The target was Apolipoprotein D from Endopterygota.

Target sequence: MPGSCPDMKALDNFDATRYTGRWYEAEKYFFLFEFGGKCVTADYTLRENGVVGVVNKQINVLSGTETEIKGQATQVSRSDEAKLAVSFPSLPVNVEAPYWVIDTDYDSYAVVWSLNAWILTRERNPPVEVMEKAYSVLDKNHISRAYLIRTNQRDCTETS

Starting minibinder sequence: DEKEHQLRLQKILIENNPEIMRELKENGDLEKILKRVDREIKKAEKEGSKKLTKYIKSMRELFVEYYDAMN

Co-folded model of the target and the binder:
């Protein structure tokens, strides 16, 4: 099927060092297996050879516990293009998923395509103008906003 | 078209991860997931988000079909 969105382009001149650190999941397409998580975060670290360490955390609203999954992402194209493959070796099925950073300003938002659309932000509850920038990136890339749901980022005393 | 792509991807992920579905059933978490899904459907309907409503309903149907097939 040719439905892989040929008009969508990953960011050029991608600076993985600036992309590291903590991102908060602001919105994403509804996805069954992540359903029920609140206070979702992704922490990225840059390792040698351009490998990106991934730590995803959430509070599972079904069990009420904080959960964590670790993975890694590696470049699948030229190093200055934001196209990576993400895998989680701890899972029984080692399936790689594409991870394309469509656009980011590194300091407030990132729009990511990884099997679906994601909006990541540097603040848990970003100003509306940050979200408007992210939405305009979706529009410019012909990615529908219609399937986005908001991630619950309220009452996130994750350290408690 | 984009909805259908996402449904196909979700179907593939469900079919390739039967241990997750089994764990959810054994822990009694299936009904909690469906309750949350139904709440998202009601919210999308109240907001007039017709595409999102149809999308989440389709995901619900896929989830239940797979769960029933495991029994």
């Amino acid at each position: 099927m040719p439905g892989s969105c040929p008009d969508m382009k990953a960011l050029d001149n991608f600076d993985a060092t600036r992309y590291t650190g903590r991102w908060y999941e602001a919105e994403k397409y509804f996805f069954l297996f992540e359903f029920g998580g609140k206070c979702v975060t992704a922490d990225y670290t840059l390792r040698e050879n351009g490998v990106v360490g991934v730590v995803n955390k959430q509070i599972n609203v079904l069990s009420g516990t904080e959960t964590e999954i670790k993975g890694q992402a590696t470049q699948v194209s030229r190093s200055d293009e934001a196209k990576l493959a993400v895998s989680f070796p701890s899972l029984p099925v080692n399936v790689e998923a594409p991870y394309w950073v469509i656009d980011t300003d590194y300091d407030s938002y990132a729009v990511v395509w990884s099997l679906n659309a994601w909006i990541l932000t540097r603040e848990r509850n970003p100003p509306v103008e940050v979200m408007e920038k992210a939405y305009s990136v979706l529009d410019k890339n012909h990615i529908s906003r219609a399937y986005l749901i908001r991630t619950n980022q309220r009452d996130c005393t994750e350290t408690s | 078209d984009e909805k259908e792509h996402q449904l196909r991807l979700q179907k593939i992920l469900i079919e390739n991860n039967p241990e997750i579905m089994r764990e959810l059933k054994e822990n009694g978490d299936l009904e909690k997931i469906l309750k949350r899904v139904d709440r998202e459907i009601k919210k999308a309907e109240k907001e007039g988000s017709k595409k999102l409503t149809k999308y989440i309903k389709s995901m619900r149907e896929l989830f239940v079909e797979y769960y029933d097939a495991m029994n």

All structures and binding changes described here were computed from predicted interfaces, not measured.

## Step 1

N17R, R36E and V37R gave a variant predicted to bind more weakly than the starting design, which remained the template (the best design so far). In binder helix 3, Arg36 and Val37 had rested against target Phe35, while loop residue Asn17 only grazed target Val93. A charge at position 37 may have suited the aromatic ring poorly, but the variant could not be placed reliably, so its contacts were unknown.

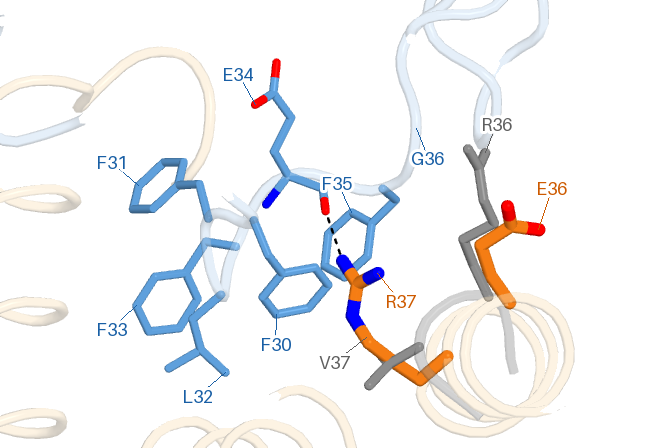
V37R and R36E near target Phe30, Leu32 and Phe35, with old side chains in gray, new ones in orange and target residues in blue. The close-ups each come from a single predicted structure, whose polar contacts are dashed; only those that persist from model to model count as bonds in the text.

## Step 2

With V37I, E40Y, Y55W and M59K, predicted binding was weaker, and the template was kept. Binder Val37 and Glu40 had contacted target Phe35, and Tyr55 and Met59 in helix 4 had met target Phe30. Added bulk or the lysine's charge could have disturbed this nonpolar patch, though no dependable structure emerged to show it.

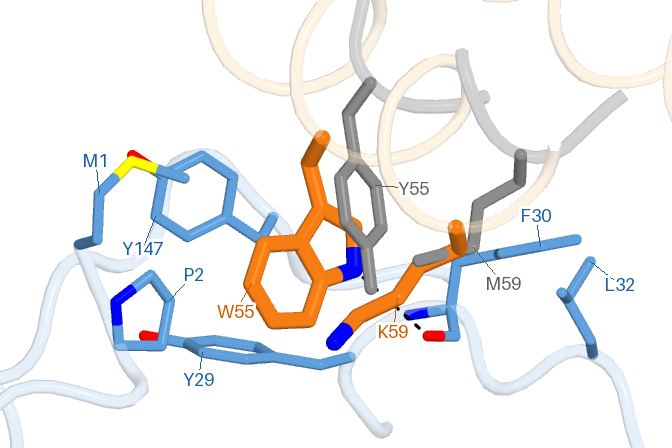
Y55W and M59K with target Phe30, Leu32 and Tyr147.

## Step 3

The combination of H5Q, L52W and Y55M was predicted to bind far more weakly and was dropped. Binder Leu52 and Tyr55 had shared target Tyr147, with Leu52 also reaching target Ile149; His5 only brushed the target's N-terminus. The new arrangement was uncertain, but tryptophan was perhaps too large for the leucine's place.

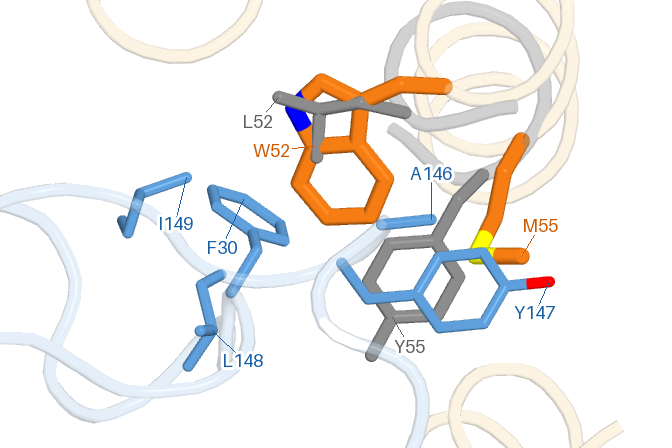
L52W and Y55M laid onto the template's pose, with target Phe30, Tyr147 and Ile149.

## Step 4

Q10F, I20L and V37L weakened predicted binding and were not retained. Binder Gln10, Ile20 and Val37, in the first three helices, had touched target Phe31, Phe33 and Phe35, respectively. Nonpolar replacements would ordinarily suit such rings, and without a reliable pose the contacts did not explain the loss.

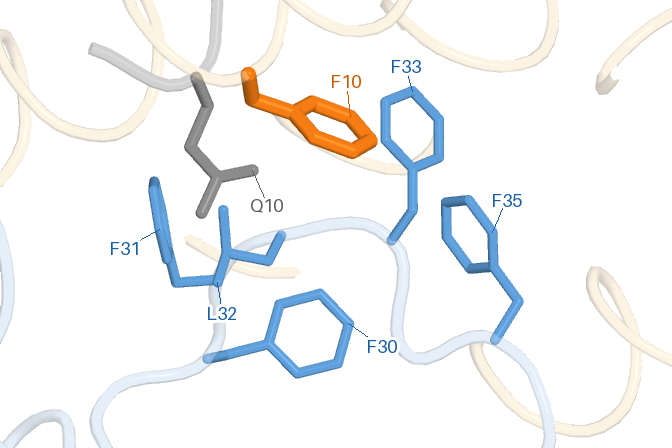
Q10F near target Phe31, Leu32 and Phe33.

## Step 5

A variant carrying R36I, Y55W and I56L was expected to bind more weakly, so the template stood. Binder Arg36 had lain against target Phe35 and Gly36, and Tyr55 and Ile56 against target Phe30. Reshaping the surface around Phe30 may have spoiled the fit, although the new contacts could not be established.

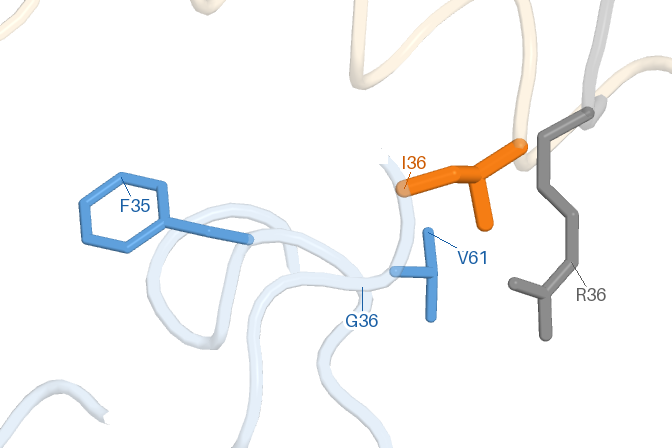
R36I with target Phe35, Gly36 and Val61.

## Step 6

After E2A, L13E and I56Q, the binder was predicted to bind more weakly, and none was kept. Its Glu2 had touched target Tyr29 and Tyr147 and hydrogen-bonded to the backbone of target Ser144. Binder Leu13 and Ile56 had covered target Phe31 and Phe30. The variant's position was unclear, but polar side chains plausibly made poorer partners for those rings.

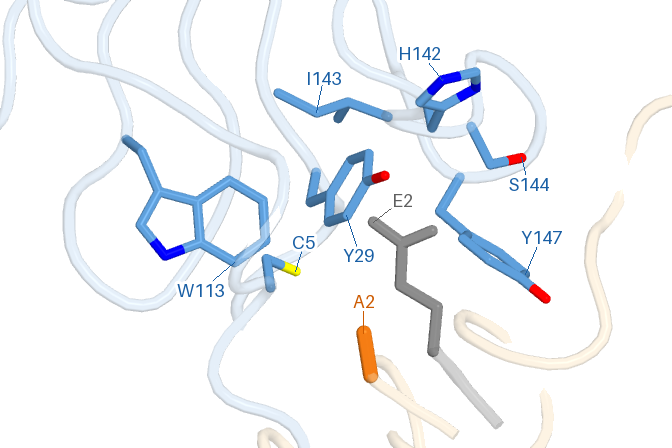
E2A overlaid on the template's pose, with target Tyr29, Ser144 and Tyr147.

## Step 7

Q10F and V37L returned alongside E40K; predicted binding was weaker, and the set was discarded. Binder Gln10 had met target Phe31, and Val37 and Glu40 had met target Phe35. No trustworthy complex resulted. The overlap with step 4 cast suspicion on the shared substitutions without separating them.

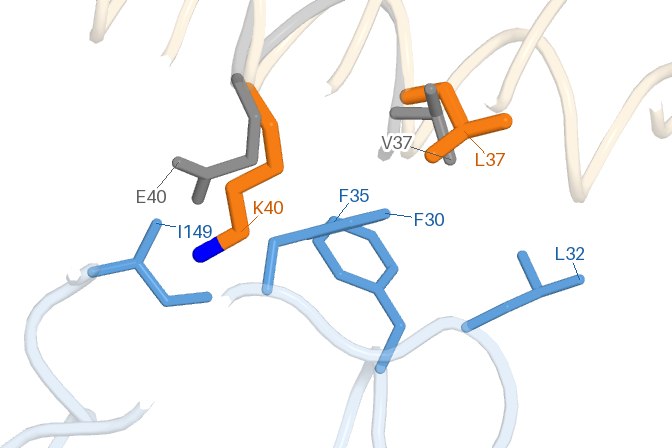
E40K and V37L on the template's pose, near target Phe30, Leu32 and Phe35.

## Step 8

Weaker binding was predicted for D1L, L13V and K32R, leaving the template unchanged. Binder Asp1 had no lasting partner, whereas Leu13 touched target Phe31 and Lys32 touched target Leu62. The shorter valine may have reached the ring less well, an inference the uncertain structure could not confirm.

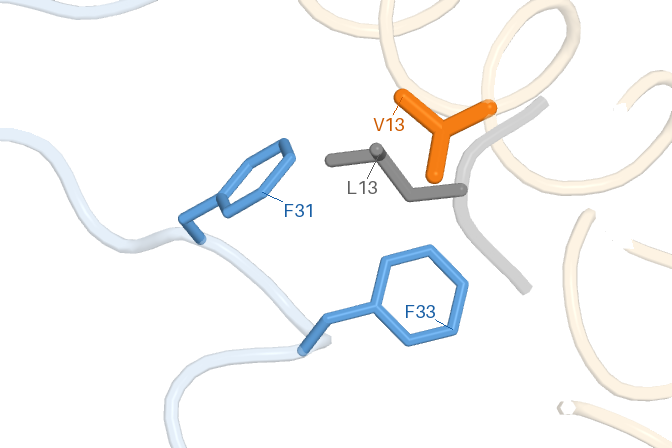
L13V with target Phe31 and Phe33.

## Step 9

D1F, E19F, E40V and I56W made predicted binding far weaker and were set aside. Binder Asp1 and Glu19 had contributed little contact, but Glu40 had adjoined target Phe35 and Ile56 target Phe30. Tryptophan might have crowded Phe30. Despite its added hydrophobic surface, the variant found no convincing position on the target.

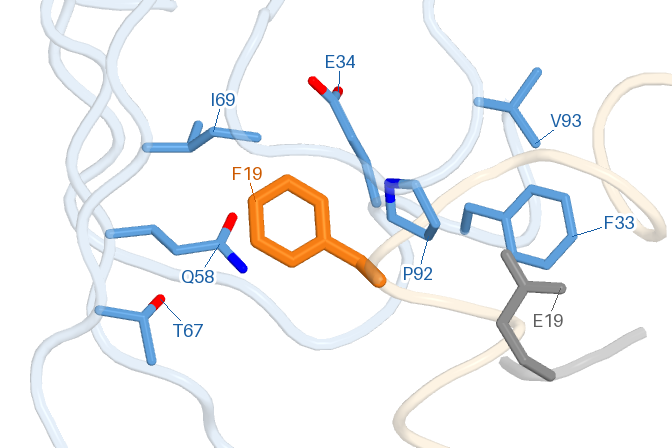
E19F superimposed on the template's pose, with target Phe33, Pro92 and Val93.

## Step 10

Together, H5F, R36I, V37F and E40Y gave a binder predicted to bind more weakly, and the template stayed. Binder Arg36, Val37 and Glu40 had all contacted target Phe35 from helix 3. New rings there could have overfilled the space, though the variant's contacts remained unresolved.

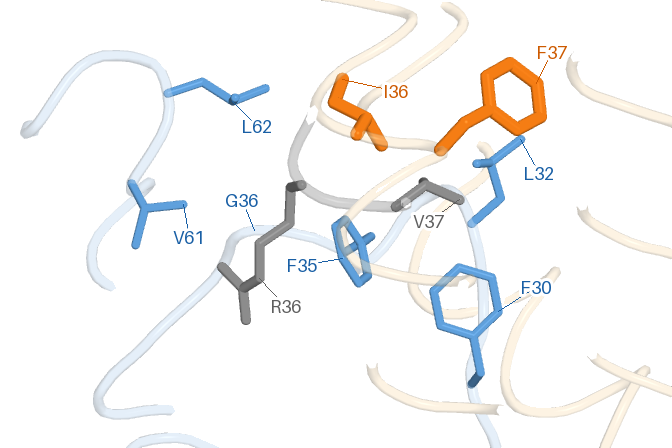
R36I and V37F laid onto the template's pose, with target Leu32, Phe35 and Leu62.

## Step 11

The H5F, N16L, R36I and Y55F variant was predicted to bind far more weakly and went no further. Binder Tyr55 had hydrogen-bonded to the backbone of target Phe30, and phenylalanine lacks its hydroxyl. Binder Arg36 had touched target Phe35 and Gly36, while His5 and Asn16 made little or no contact. With no reliable new structure, the large loss could not be assigned to any one substitution.

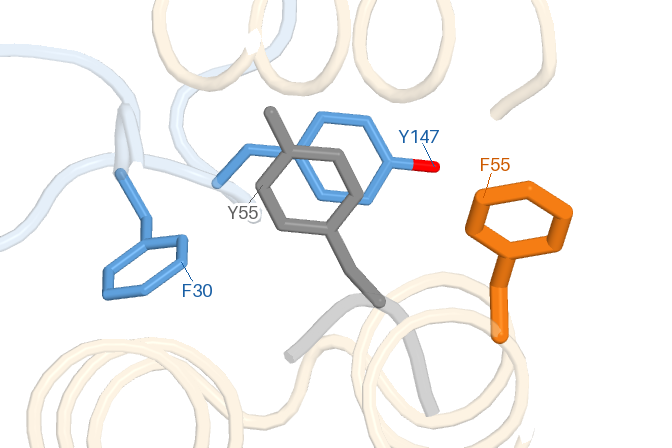
Y55F on the template's pose, beside target Phe30 and Tyr147.

## Step 12

D1S, Q10M, L30K and K32A left predicted binding about the same and were not adopted. The binder sat differently, yet Met10 met target Phe31 as Gln10 had. Binder Ala32 lost the lysine's contact with target Leu62, and positions 1 and 30 still had no steady partner. The Lys32 contact therefore seemed dispensable, unless other changes had compensated.

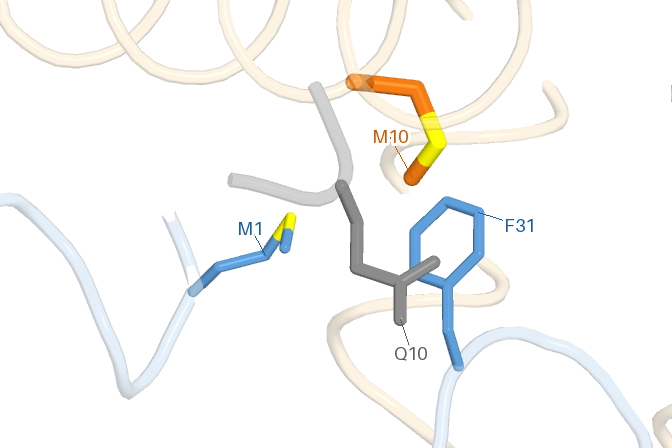
Q10M with target Met1 and Phe31, the template laid onto the new pose.

## Step 13

With R8E, Q10Y, M21L and Y55E, the design was expected to bind more weakly, so the template was retained. Binder Arg8 had no regular contact, Gln10 touched target Phe31, and Met21 skimmed target Phe33. Binder Tyr55 had sat against target Phe30 and Tyr147, where burying a carboxylate might have been costly. The variant's placement was too doubtful to tell.

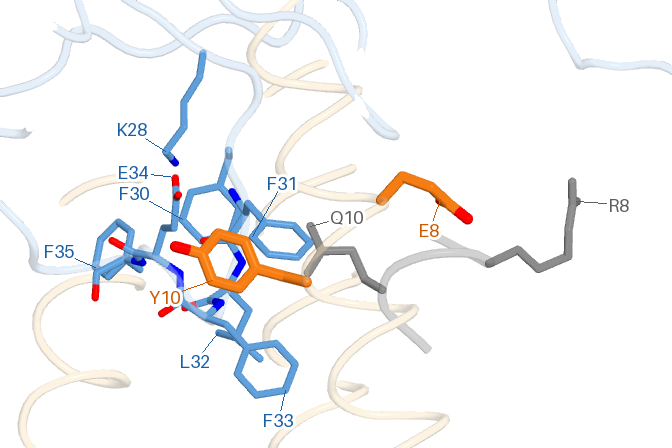
Q10Y and R8E overlaid on the template's pose, with target Lys28, Phe31 and Phe33.

## Step 14

Q6R, K32E and L52Y led to far weaker predicted binding and were rejected. Binder Gln6 had fitted against target Tyr29 and Asn116 and hydrogen-bonded to the backbone of target Leu115; Lys32 had met target Leu62. The new contacts were undetermined. As in step 3, a large ring replaced binder Leu52, suggesting limited room beside target Tyr147 and Ile149.

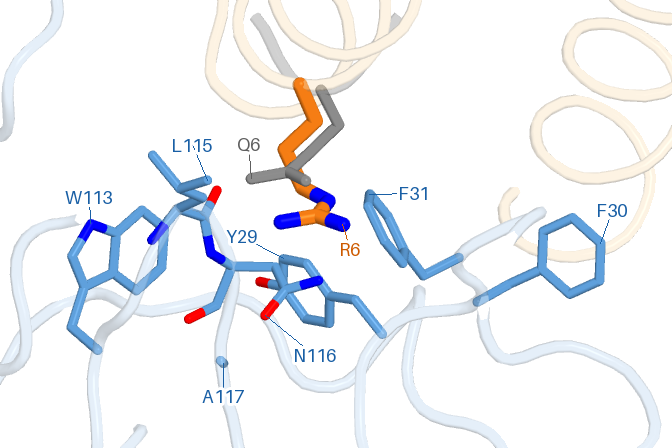
Q6R on the template's pose, near target Tyr29, Leu115 and Asn116.

## Step 15

H5R, R36I and M59Q gave a variant predicted to bind far more tightly, and it became the template. Where binder His5 had only grazed target Met1 and Gly3, the longer Arg5 lay against target Gly3 and Trp113 and hydrogen-bonded to Asn116 and the Leu115 backbone. Binder Ile36 kept target Phe35 and exchanged Gly36 for the nonpolar Leu62. Binder Gln59 preserved methionine's contact with target Phe30, added Leu32, and hydrogen-bonded to the backbone of both, a role well suited to an amide.

Elsewhere, binder Gln6 moved from target Tyr29 to Phe31, Gln10 gained target Phe33, and Val37 gained target Leu32. Binder Tyr55 lost its hydrogen bond to target Phe30. The new polar bonds plausibly helped fix the binder in place, but no substitution was tested alone, and R36I had also appeared in variants predicted to bind more weakly.

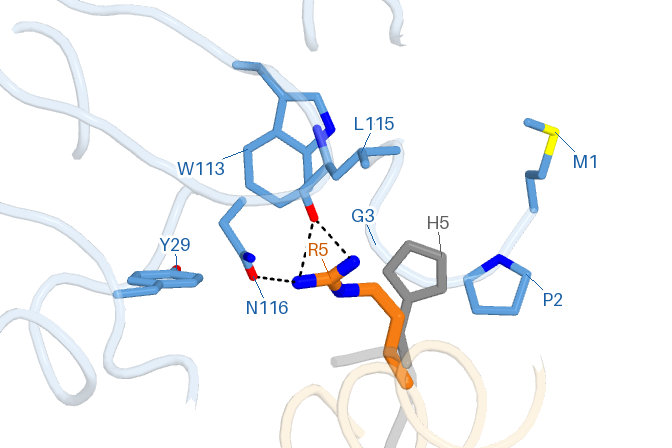
H5R with target Gly3, Trp113, Leu115 and Asn116.

## Step 16

Adding E2M, L9I, V37W and K51F made predicted binding far weaker, so the step 15 template stood. In it, binder Glu2 touched target Tyr29 and Tyr147, Leu9 touched target Phe31, and Lys51 touched target Ala146. Binder Val37 nestled against target Phe30 and Leu32, where tryptophan may not have fitted. The variant had no dependable pose to check this against.

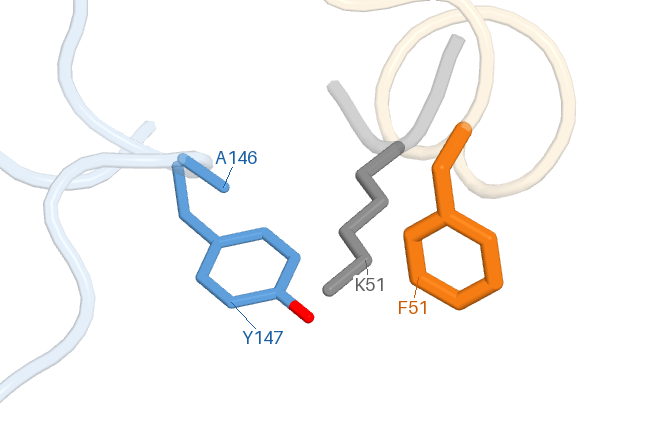
K51F laid onto the template's pose, with target Ala146 and Tyr147.

## Step 17

With L13F, D29L, K54E and Y55A, the binder was predicted to bind more tightly, and all four were kept. Binder Leu13 had touched only target Phe33 in the template, whereas Phe13 spanned Phe31 and Phe33. Binder Ala55 kept target Tyr147 but gave up Phe30, and positions 29 and 54 had no steady contact before or after. Binder Lys51 gained target Tyr147, while Gln6 and Gln59 lost their packing against target Phe31 and Leu32, respectively. Broader aromatic contact at position 13 was a plausible cause of the gain, though it was not isolated.

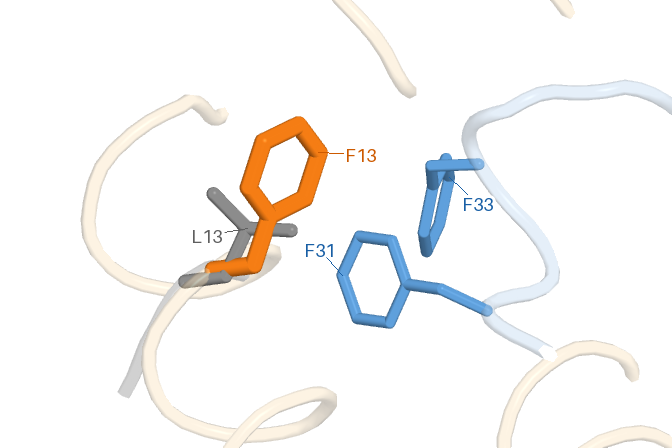
L13F with target Phe31 and Phe33.

## What the predictions favored

The best design came from step 17 and was predicted to bind far more tightly than the start, with a confidently modelled interface. It carried H5R, L13F, D29L, R36I, K54E, Y55A and M59Q.

Final sequence: DEKERQLRLQKIFIENNPEIMRELKENGLLEKILKIVDREIKKAEKEGSKKLTEAIKSQRELFVEYYDAMN

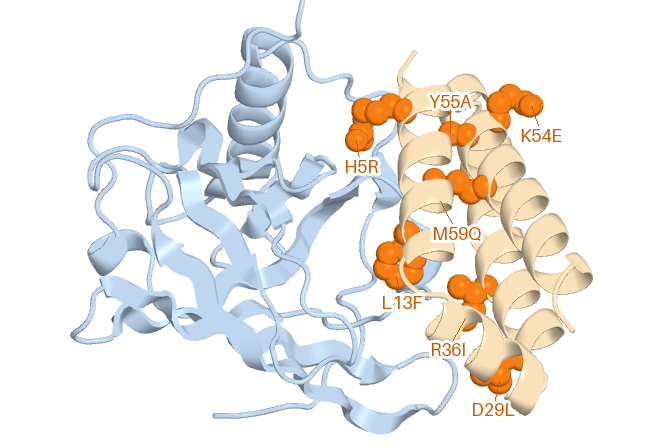
The whole final complex, with the target in pale blue, the binder in pale orange and side chains that differ from the start as orange spheres.

The predictions favored a largely nonpolar cradle for target Phe30, Phe31, Leu32, Phe33 and Phe35. Binder Leu9 and Phe13 covered target Phe31, while Gln10, Phe13, Ile14, Ile20, Met21 and Phe63 surrounded target Phe33. Binder Leu24, Ile33 and Ile36 met target Phe35, and Val37, Glu40 and Ile56 met target Phe30. Binder Glu2, Lys51, Leu52 and Ala55 formed another patch around target Tyr147.

Polar side chains were favored where they had specific partners: arginine at binder position 5 for target Leu115 and Asn116, and glutamine at 59 for the backbone of target Phe30 and Leu32. Binder Glu47 also formed a salt bridge with target Arg150. Position 55 did not need a ring, at least in the design containing Gln59.

Because substitutions always came in groups, the advice on what to avoid was tentative. The predictions disfavored variants with large rings at binder position 52, a smaller or charged residue in place of Leu13, or any tested replacement of Glu2, Val37, Glu40 or Ile56. Overall, they favored closely fitted nonpolar side chains supported by hydrogen bonds to the target's backbone over hydrophobic bulk alone.